# Designing a nanobody against a Clostridium DUF6881 protein

Our target is a DUF6881 domain-containing protein from Clostridium, possibly just one domain of it.

Target sequence: MEYVKYIWIHNFEDEPILIYSELDKERNETRKVEFYKNGKTGCATDRMKHHTFLGLEPMPSIEQINEFEEFFAIPISNEEFEIVWKENAQKIIEKVHQE

Starting nanobody, numbered sequentially along the chain: QVQLVESGGGLVQAGGSLRLSCAASGRTDSLYAVGWFRQAQGKEREFVATIRWSSGTTYYTNSVKGRFTISRDDATNTVYLQMNSLKPEDTAIYYCAADGTGFGVLGGYPELVNYWGQGTQVTVSS

Predicted starting complex, target first:
């Protein structure tokens, strides 16, 4: 698994400004957490969608994304991703699976 | 695994109007946005307008603000581009675009777009 943090600088009202993605070897998203300007969060897995959803296609490489000045993508550790996941997504997923 | 089919292009006099349509099919429940890009002869493909699939929020390049309107019909998964007050500089092939990551269409970067229609020609004569 690879873990990436994306910072997206924009003036849109309803697009995320910070995205955390878990990627498999083919760069398909397997888990995601998104943060919005208004404090809303979104998260997704292959079986759950909360304010967002997993991408259909492999994510572009970090190098490719970083060619565009409004994006800043960096690799992160599993540990950093799991902290963000537990704080923002785990409780929601447990609730969804109970229903 | 999204297919996009454009229609509605043609020849029109300056100041006239056209409406382009883009019918989306396949895995449309997983799109972030659908939008329009255009390419004039000898130029790079450029962003025109986009609509966010979930919210219906719209974004436009500055040169078309106030003249073009993008909209969506949820029942048919069809996106429209209403082009009013057309100018000769609007002459181009117009492409419907979608991506499964959101970065290409929402960011206005054709290099990151996953799905393209075949394009429809718009010609505005003076």
């Amino acid at each position: 698994m690879e873990y990436v943090k994306y910072i997206w600088i924009h003036n849109f009202e309803d697009e995320p400004i910070l995205i955390y993605s878990e990627l498999d070897k083919e760069r398909n998203e397997t888990r995601k957490v998104e943060f919005y300007k208004n404090g809303k969060t979104g998260c997704a897995t292959d079986r759950m969608k909360h304010h967002t959803f997993l991408g259909l296609e492999p994510m572009p490489s970090i190098e490719q994304i970083n060619e565009f000045e409004e994006f800043f993508a960096i690799p992160i550790s599993n540990e950093e991703f799991e902290i963000v996941w537990k704080e923002n997504a785990q409780k929601i997923i447990e609730k969804v699976h109970q229903e | 695994q999204v297919q996009l089919v454009e229609s509605g292009g043609g020849l029109v006099q300056a100041g006239g109007s056209l409406r382009l349509s883009c019918a989306a099919s396949g895995r449309t429940d997983s799109l972030y946005a659908v939008g329009w890009f255009r390419q004039a002869q000898g130029k790079e493909r450029e962003f025109v307008a986009t609509i966010r699939w979930s919210s219906g929020t719209t974004y436009y390049t500055n040169s078309v603000k106030g003249r073009f309107t993008i909209s969506r019909d949820d029942a048919t998964n069809t996106v429209y581009l209403q082009m009013n007050s057309l100018k000769p500089e609007d002459t181009a092939i117009y492409y419907c675009a979608a991506d499964g990551t959101g970065f290409g269409v929402l960011g206005g970067y054709p290099e990151l777009v996953n799905y393209w229609g075949q394009g429809t020609q718009v010609t505005v004569s003076s």

Nothing here was tested at the bench: every structure and every effect on binding is a model's prediction.

## Variant 1

With R52→V in the binder's CDR2 and F103→Y and L112→E in CDR3, predicted affinity falls sharply. The model cannot place this variant reliably, so we reason from the old contacts. R52 forms salt bridges with the target's D14 and E15, which valine cannot do. F103 and L112 cover hydrophobic surface, including the target's M59, I65 and F68, where a charge is probably unwelcome. The starting design remains the current lead.

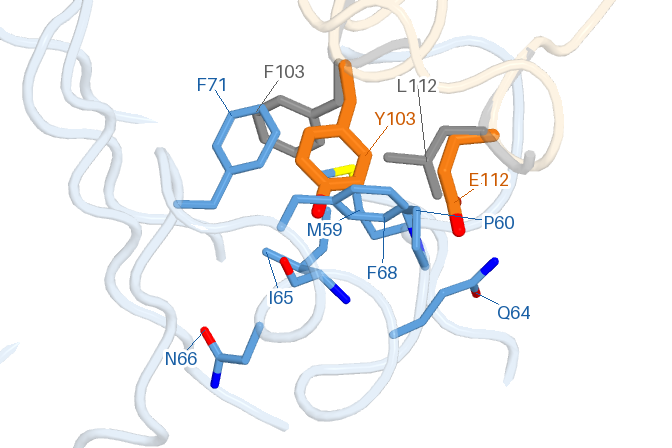
F103→Y and L112→E, overlaid on the earlier design's pose near target M59, I65, F68 and F71, with old side chains gray, new ones orange and target residues blue. These views use one predicted model apiece and draw its polar contacts as dashes; some don't hold up in repeat predictions, and the text doesn't count them.

## Variant 2

Next we assess R27→L and L31→E in CDR1, and the binder is predicted to underperform the current lead. E31 gains a salt bridge to the target's K49 and leans on its F53. But position 27 lets go of the target's L56, and the binder's Y32 loses its hydrogen bond to target K32. The new charge pair apparently fails to cover those losses.

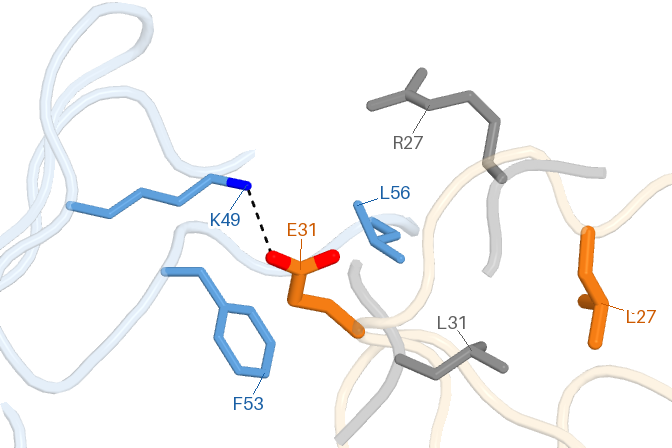
L31→E and R27→L beside target K49, F53 and L56.

## Variant 3

The computed verdict on G102→L and G107→T in CDR3 is improved binding. Both glycines only graze the target's W8. Now L102 lies against target W8, P16 and I19, and T107 against W8 and F71. Side chains probably fill hydrophobic space that glycine left empty, though we cannot divide the credit. This becomes the current lead.

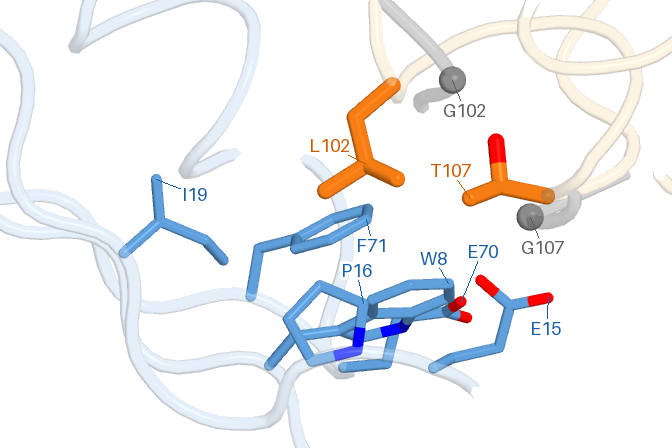
G102→L and G107→T among target W8, P16, I19 and F71.

## Variant 4

With S30→G in CDR1 and T101→N and Y109→V in CDR3, modelled affinity drops. G30 largely withdraws from the target's F53 and L56. N101 hydrogen-bonds to the backbone of target P58 but leaves E57. V109 keeps target F68 while giving up tyrosine's contacts with E70 and F71. Any of these could be responsible, and we keep none.

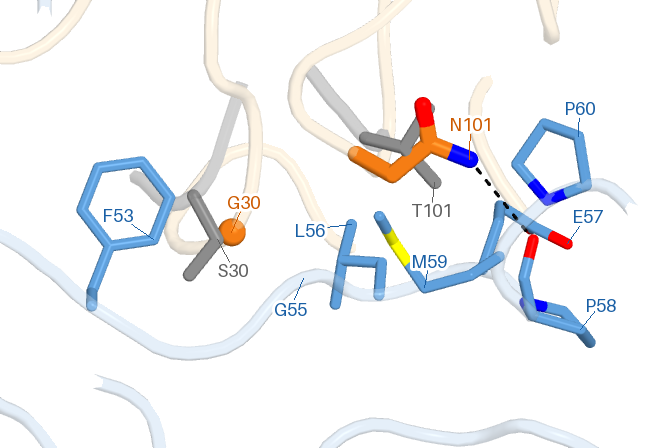
T101→N and S30→G along the target loop from F53 to P60.

## Variant 5

We try L31→M in CDR1 with T107→R and Y109→N in CDR3, and the prediction puts the binder behind the current lead. M31 stays peripheral. R107 forms a salt bridge with the target's E70, but N109 loses tyrosine's hydrogen bond to that same glutamate, along with its contact with target F71. The binder's L102 also slips off target I19, so the new bridge comes with costs.

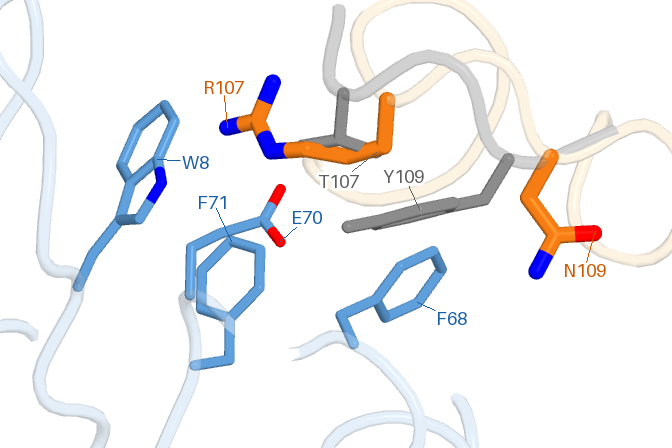
T107→R and Y109→N near target W8, F68, E70 and F71.

## Variant 6

For R27→T in CDR1, Y59→N in CDR2 and Y109→E in CDR3, the predicted verdict is reduced binding. T27 hardly reaches the target's L56. N59 abandons the tyrosine's ring contact with target F12 and its hydrogen bonds to D14 and E15. E109 retains only target F68 and brings negative charge near E70, which may add repulsion. The current lead stands.

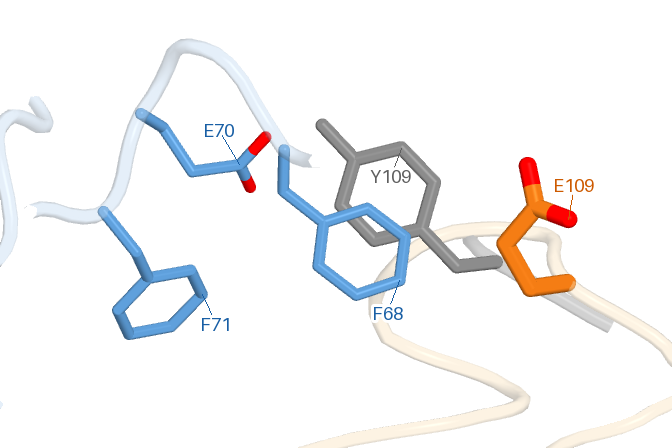
Y109→E beside target F68, E70 and F71.

## Variant 7

With G100→A and F103→Y in CDR3, predicted affinity rises. A100 keeps a backbone hydrogen bond to the target's L56 and adds a nonpolar contact there. Now watch the ring at 103: it leaves target M59, P60 and I65 for W8 and P16, while the binder's L102 moves onto M59 and P60. This exchange may seat both side chains better. F103→Y also appeared in variant 1, which suggests its companions caused the trouble there. We carry both mutations forward.

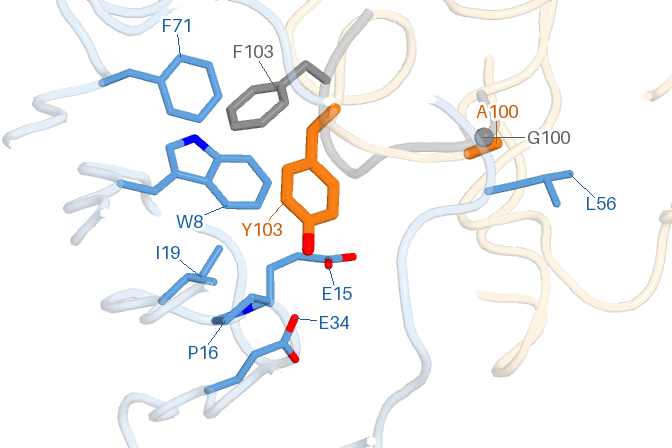
F103→Y and G100→A with target W8, P16, E34 and L56.

## Variant 8

Assessed together, L31→W in CDR1 and S55→M in CDR2 are predicted to fall far short of the current lead. The tryptophan only brushes the target's F53 and L56. M55 settles against target D14, while the binder's T57 and Y59 lose their hydrogen bonds to it. A greasy side chain may suit that acidic spot poorly, though the contacts do not fully explain so large a drop.

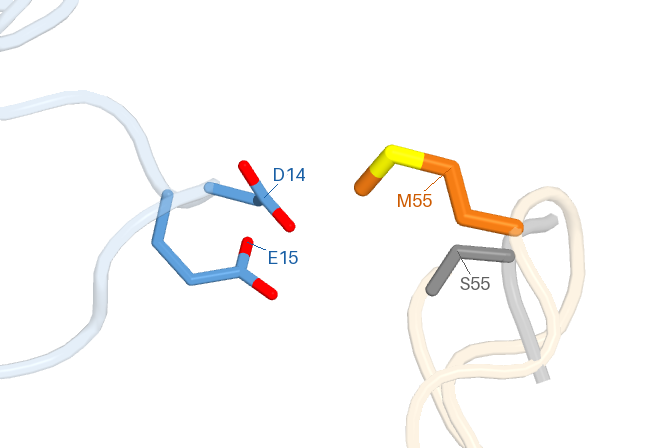
S55→M next to target D14 and E15.

## Variant 9

The modelled verdict on Y32→L in CDR1 with L102→T and L112→F in CDR3 is essentially unchanged binding. L32 still touches the target's F53 but cannot hydrogen-bond to its K32. T102 loses target I65, while the larger F112 picks up I65 and P60. Gains and losses may cancel, and the current lead stays.

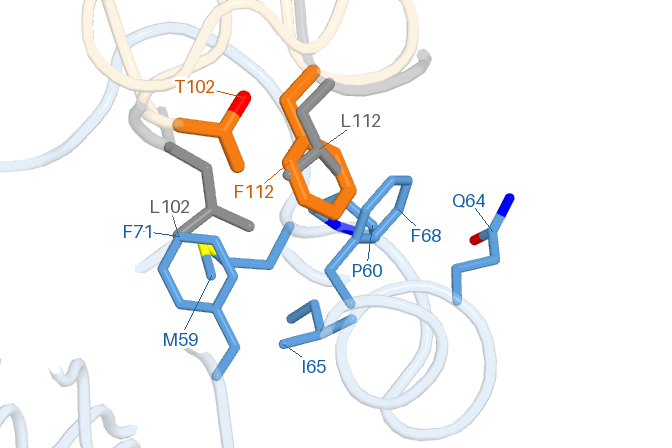
L112→F and L102→T against target M59, P60, I65, F68 and F71.

## Variant 10

With S30→G in CDR1 and Y109→V and V113→A in CDR3, computed affinity goes up. The mutated residues do not show why: G30 and V109 lose contacts, and position 113 has no lasting contact before or after. Elsewhere, the binder's Y32 gains hydrogen bonds to the backbone of target F53 and G55, and its Y59 gains one to target E15, so the loops may settle better. S30→G and Y109→V also featured in variant 4, so context evidently matters. This is our new current lead.

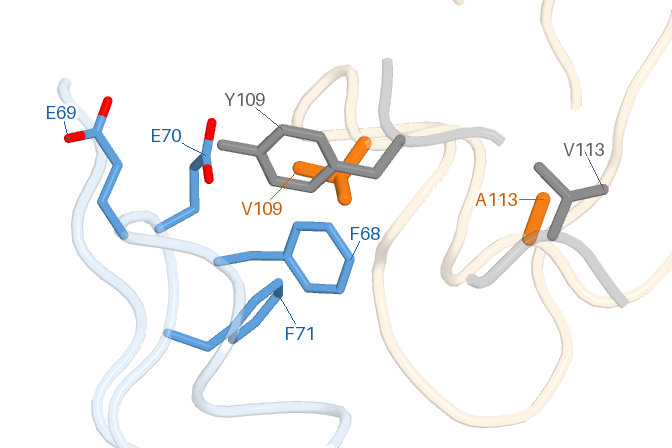
Y109→V and V113→A, shown with target F68, E70 and F71.

## Variant 11

Now we assess G30→S and Y32→F in CDR1 with L106→G in CDR3; the binder is predicted to trail the current lead badly. S30 regains the target's L56. But F32, lacking a hydroxyl, loses the hydrogen bonds to target K32, F53 and G55, and G106 vacates target W8 and E15. Since variant 9 tolerated leucine at 32, the gap at 106 may matter more.

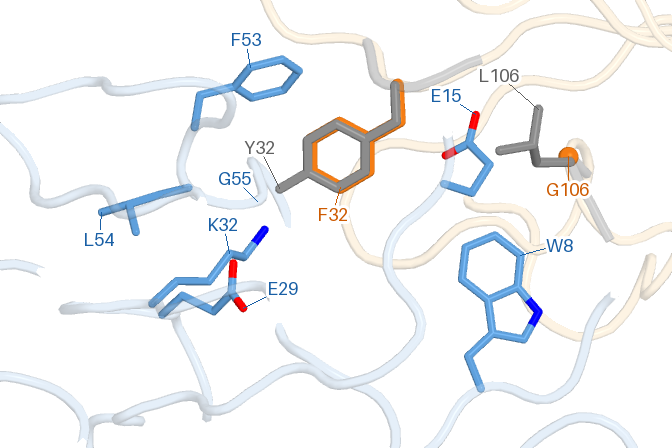
Y32→F and L106→G with target W8, E15, K32, F53 and G55.

## Variant 12

The predicted verdict on D29→E in CDR1, R52→S in CDR2 and A100→L in CDR3 is greatly reduced binding. E29 reaches the target's L56, and L100 keeps its backbone bond while its side chain shifts to target E57. S52 offers target E15 only a hydrogen bond in place of a salt bridge. Losing that positive charge is a plausible cause, as in variant 1.

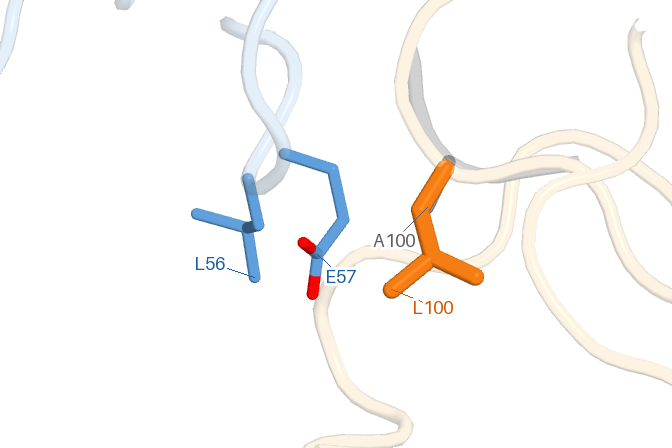
A100→L beside target L56 and E57.

## Variant 13

With Y103→F and V109→R in CDR3, modelled affinity falls steeply. In the current lead, Y103 rests on the target's W8, P16 and I19 and hydrogen-bonds to its E34. Phenylalanine loses that bond and returns to target M59 and I65, which the binder's L102 gives up. R109 makes a salt bridge with target E70, yet the variant still loses. This supports, without isolating, a role for the hydroxyl in positioning the ring.

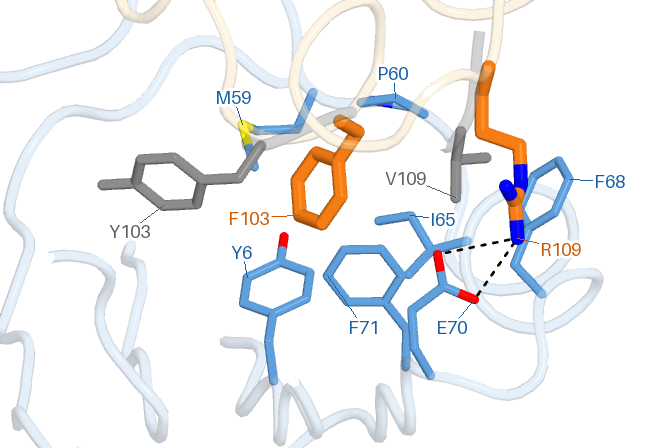
Y103→F and V109→R near target M59, I65, F68, E70 and F71.

## Variant 14

We assess Y32→V in CDR1 with T101→I and L102→E in CDR3, and the model ranks the binder far below the current lead. No trustworthy bound structure emerges. Valine cannot supply Y32's hydrogen bonds, and isoleucine lacks the hydroxyl of T101, which bonds to the backbone of target E57. My main suspect is E102, a charge replacing a leucine nestled among the target's M59, I65 and F71.

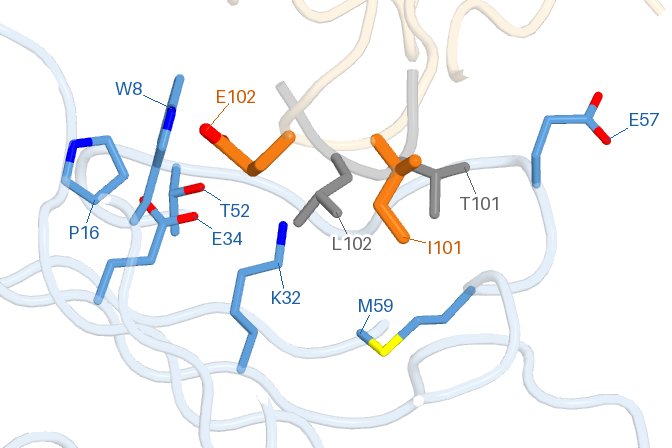
T101→I and L102→E with target W8, K32, E34, E57 and M59.

## Variant 15

For Y59→N in CDR2 with Y103→G and L106→Y in CDR3, the computed verdict is much weaker binding. N59 loses the target's E15 and scarcely meets its F12. G103 removes the ring from target W8, P16 and I19, along with the bond to E34. Y106 trades target W8 for F12. Uncovering that tryptophan from both positions is probably costly.

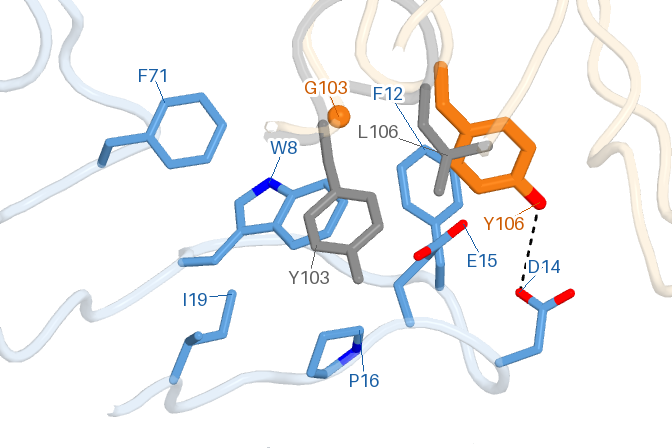
Y103→G and L106→Y around target W8, F12, E15, P16 and I19.

## Variant 16

With L106→Y and L112→D in CDR3, predicted affinity plunges, and the model finds no dependable docking arrangement. Tyrosine may be too bulky for leucine's place between the target's W8 and E15. Aspartate puts a charge where leucine covered target F68 and F71, echoing the glutamate of variant 1. We keep the current lead.

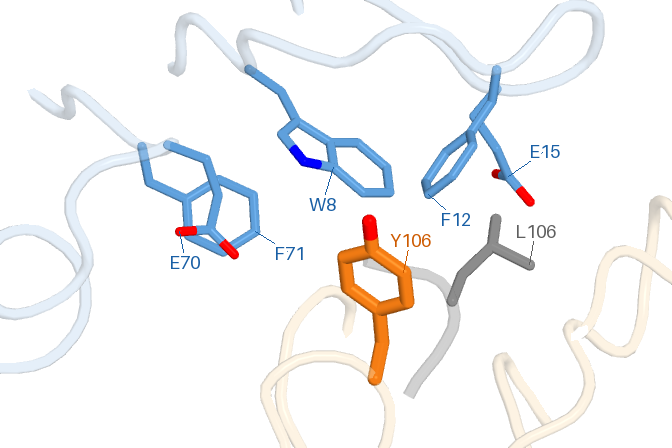
L106→Y near target W8, F12 and E15.

## Variant 17

Assessed as a pair, L31→I in CDR1 and L112→F in CDR3 are expected to underperform the current lead. I31 remains at the fringe of the target's F53. F112 extends to target P60, Q64 and I65, but the binder's L102 loses target F71 and its Y103 loses target I19. The ring may crowd its neighbours, which would also fit the lack of net gain in variant 9.

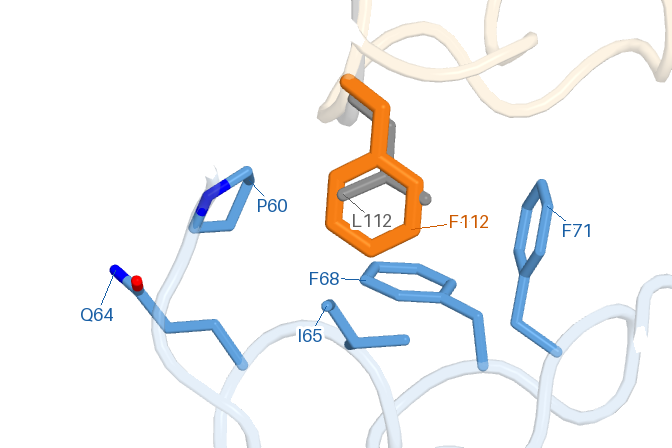
L112→F against target P60, Q64, I65, F68 and F71.

## Variant 18

The predicted verdict on Y32→I in CDR1 and L112→V in CDR3 is reduced binding. I32 retains contact with the target's F53 but none of tyrosine's hydrogen bonds. The shorter V112 keeps target F68 and loses F71, while the binder's L102 leaves target M59 and I65. Thinner coverage of this hydrophobic patch probably contributes, and neither mutation is kept.

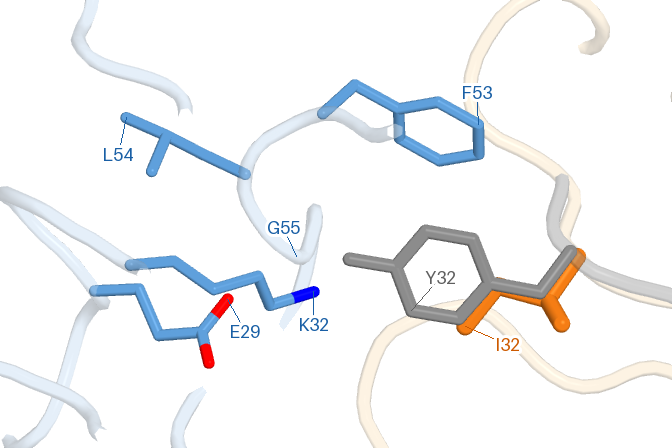
Y32→I beside target K32, F53 and G55.

## What this target asks of a binder

The best design is variant 10, predicted to bind far better than the start, with a confidently modelled interface. It carries S30→G, G100→A, G102→L, F103→Y, G107→T, Y109→V and V113→A.

Final sequence: QVQLVESGGGLVQAGGSLRLSCAASGRTDGLYAVGWFRQAQGKEREFVATIRWSSGTTYYTNSVKGRFTISRDDATNTVYLQMNSLKPEDTAIYYCAADATLYGVLTGVPELANYWGQGTQVTVSS

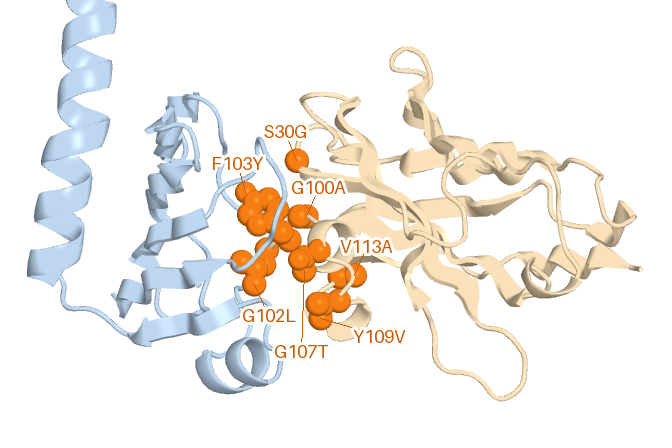
The whole final complex, with the target pale blue, the binder pale orange and side chains that differ from the start as orange spheres.

So what do the predictions favor? Mutations always came in groups, so each preference is an inference. CDR3 carries most of the interface, covering the target's hydrophobic surface. It does best with leucine at 102 and 112 against the patch formed by target M59, I65, F68 and F71, and with L106 and T107 against target W8. Position 103 favors tyrosine, whose ring meets target W8, P16 and I19 and whose hydroxyl can reach E34. The binder's small A100 and polar T101 hold the backbone of target L56 and E57, while valine suffices at 109 in the final setting.

Around that core, the predictions favor the binder's R52 and Y59 facing target E15, and its Y32 bonding to target K32 and the backbone of F53 and G55, although leucine at 32 was tolerated in one combination.

They argue against acidic side chains at binder positions 102 and 112, removing the charge at 52, and either glycine or tyrosine at 106. Extra contacts alone are a poor guide: new salt bridges to the target's K49 or E70 never came with a predicted gain, and neither did a larger ring at binder position 112.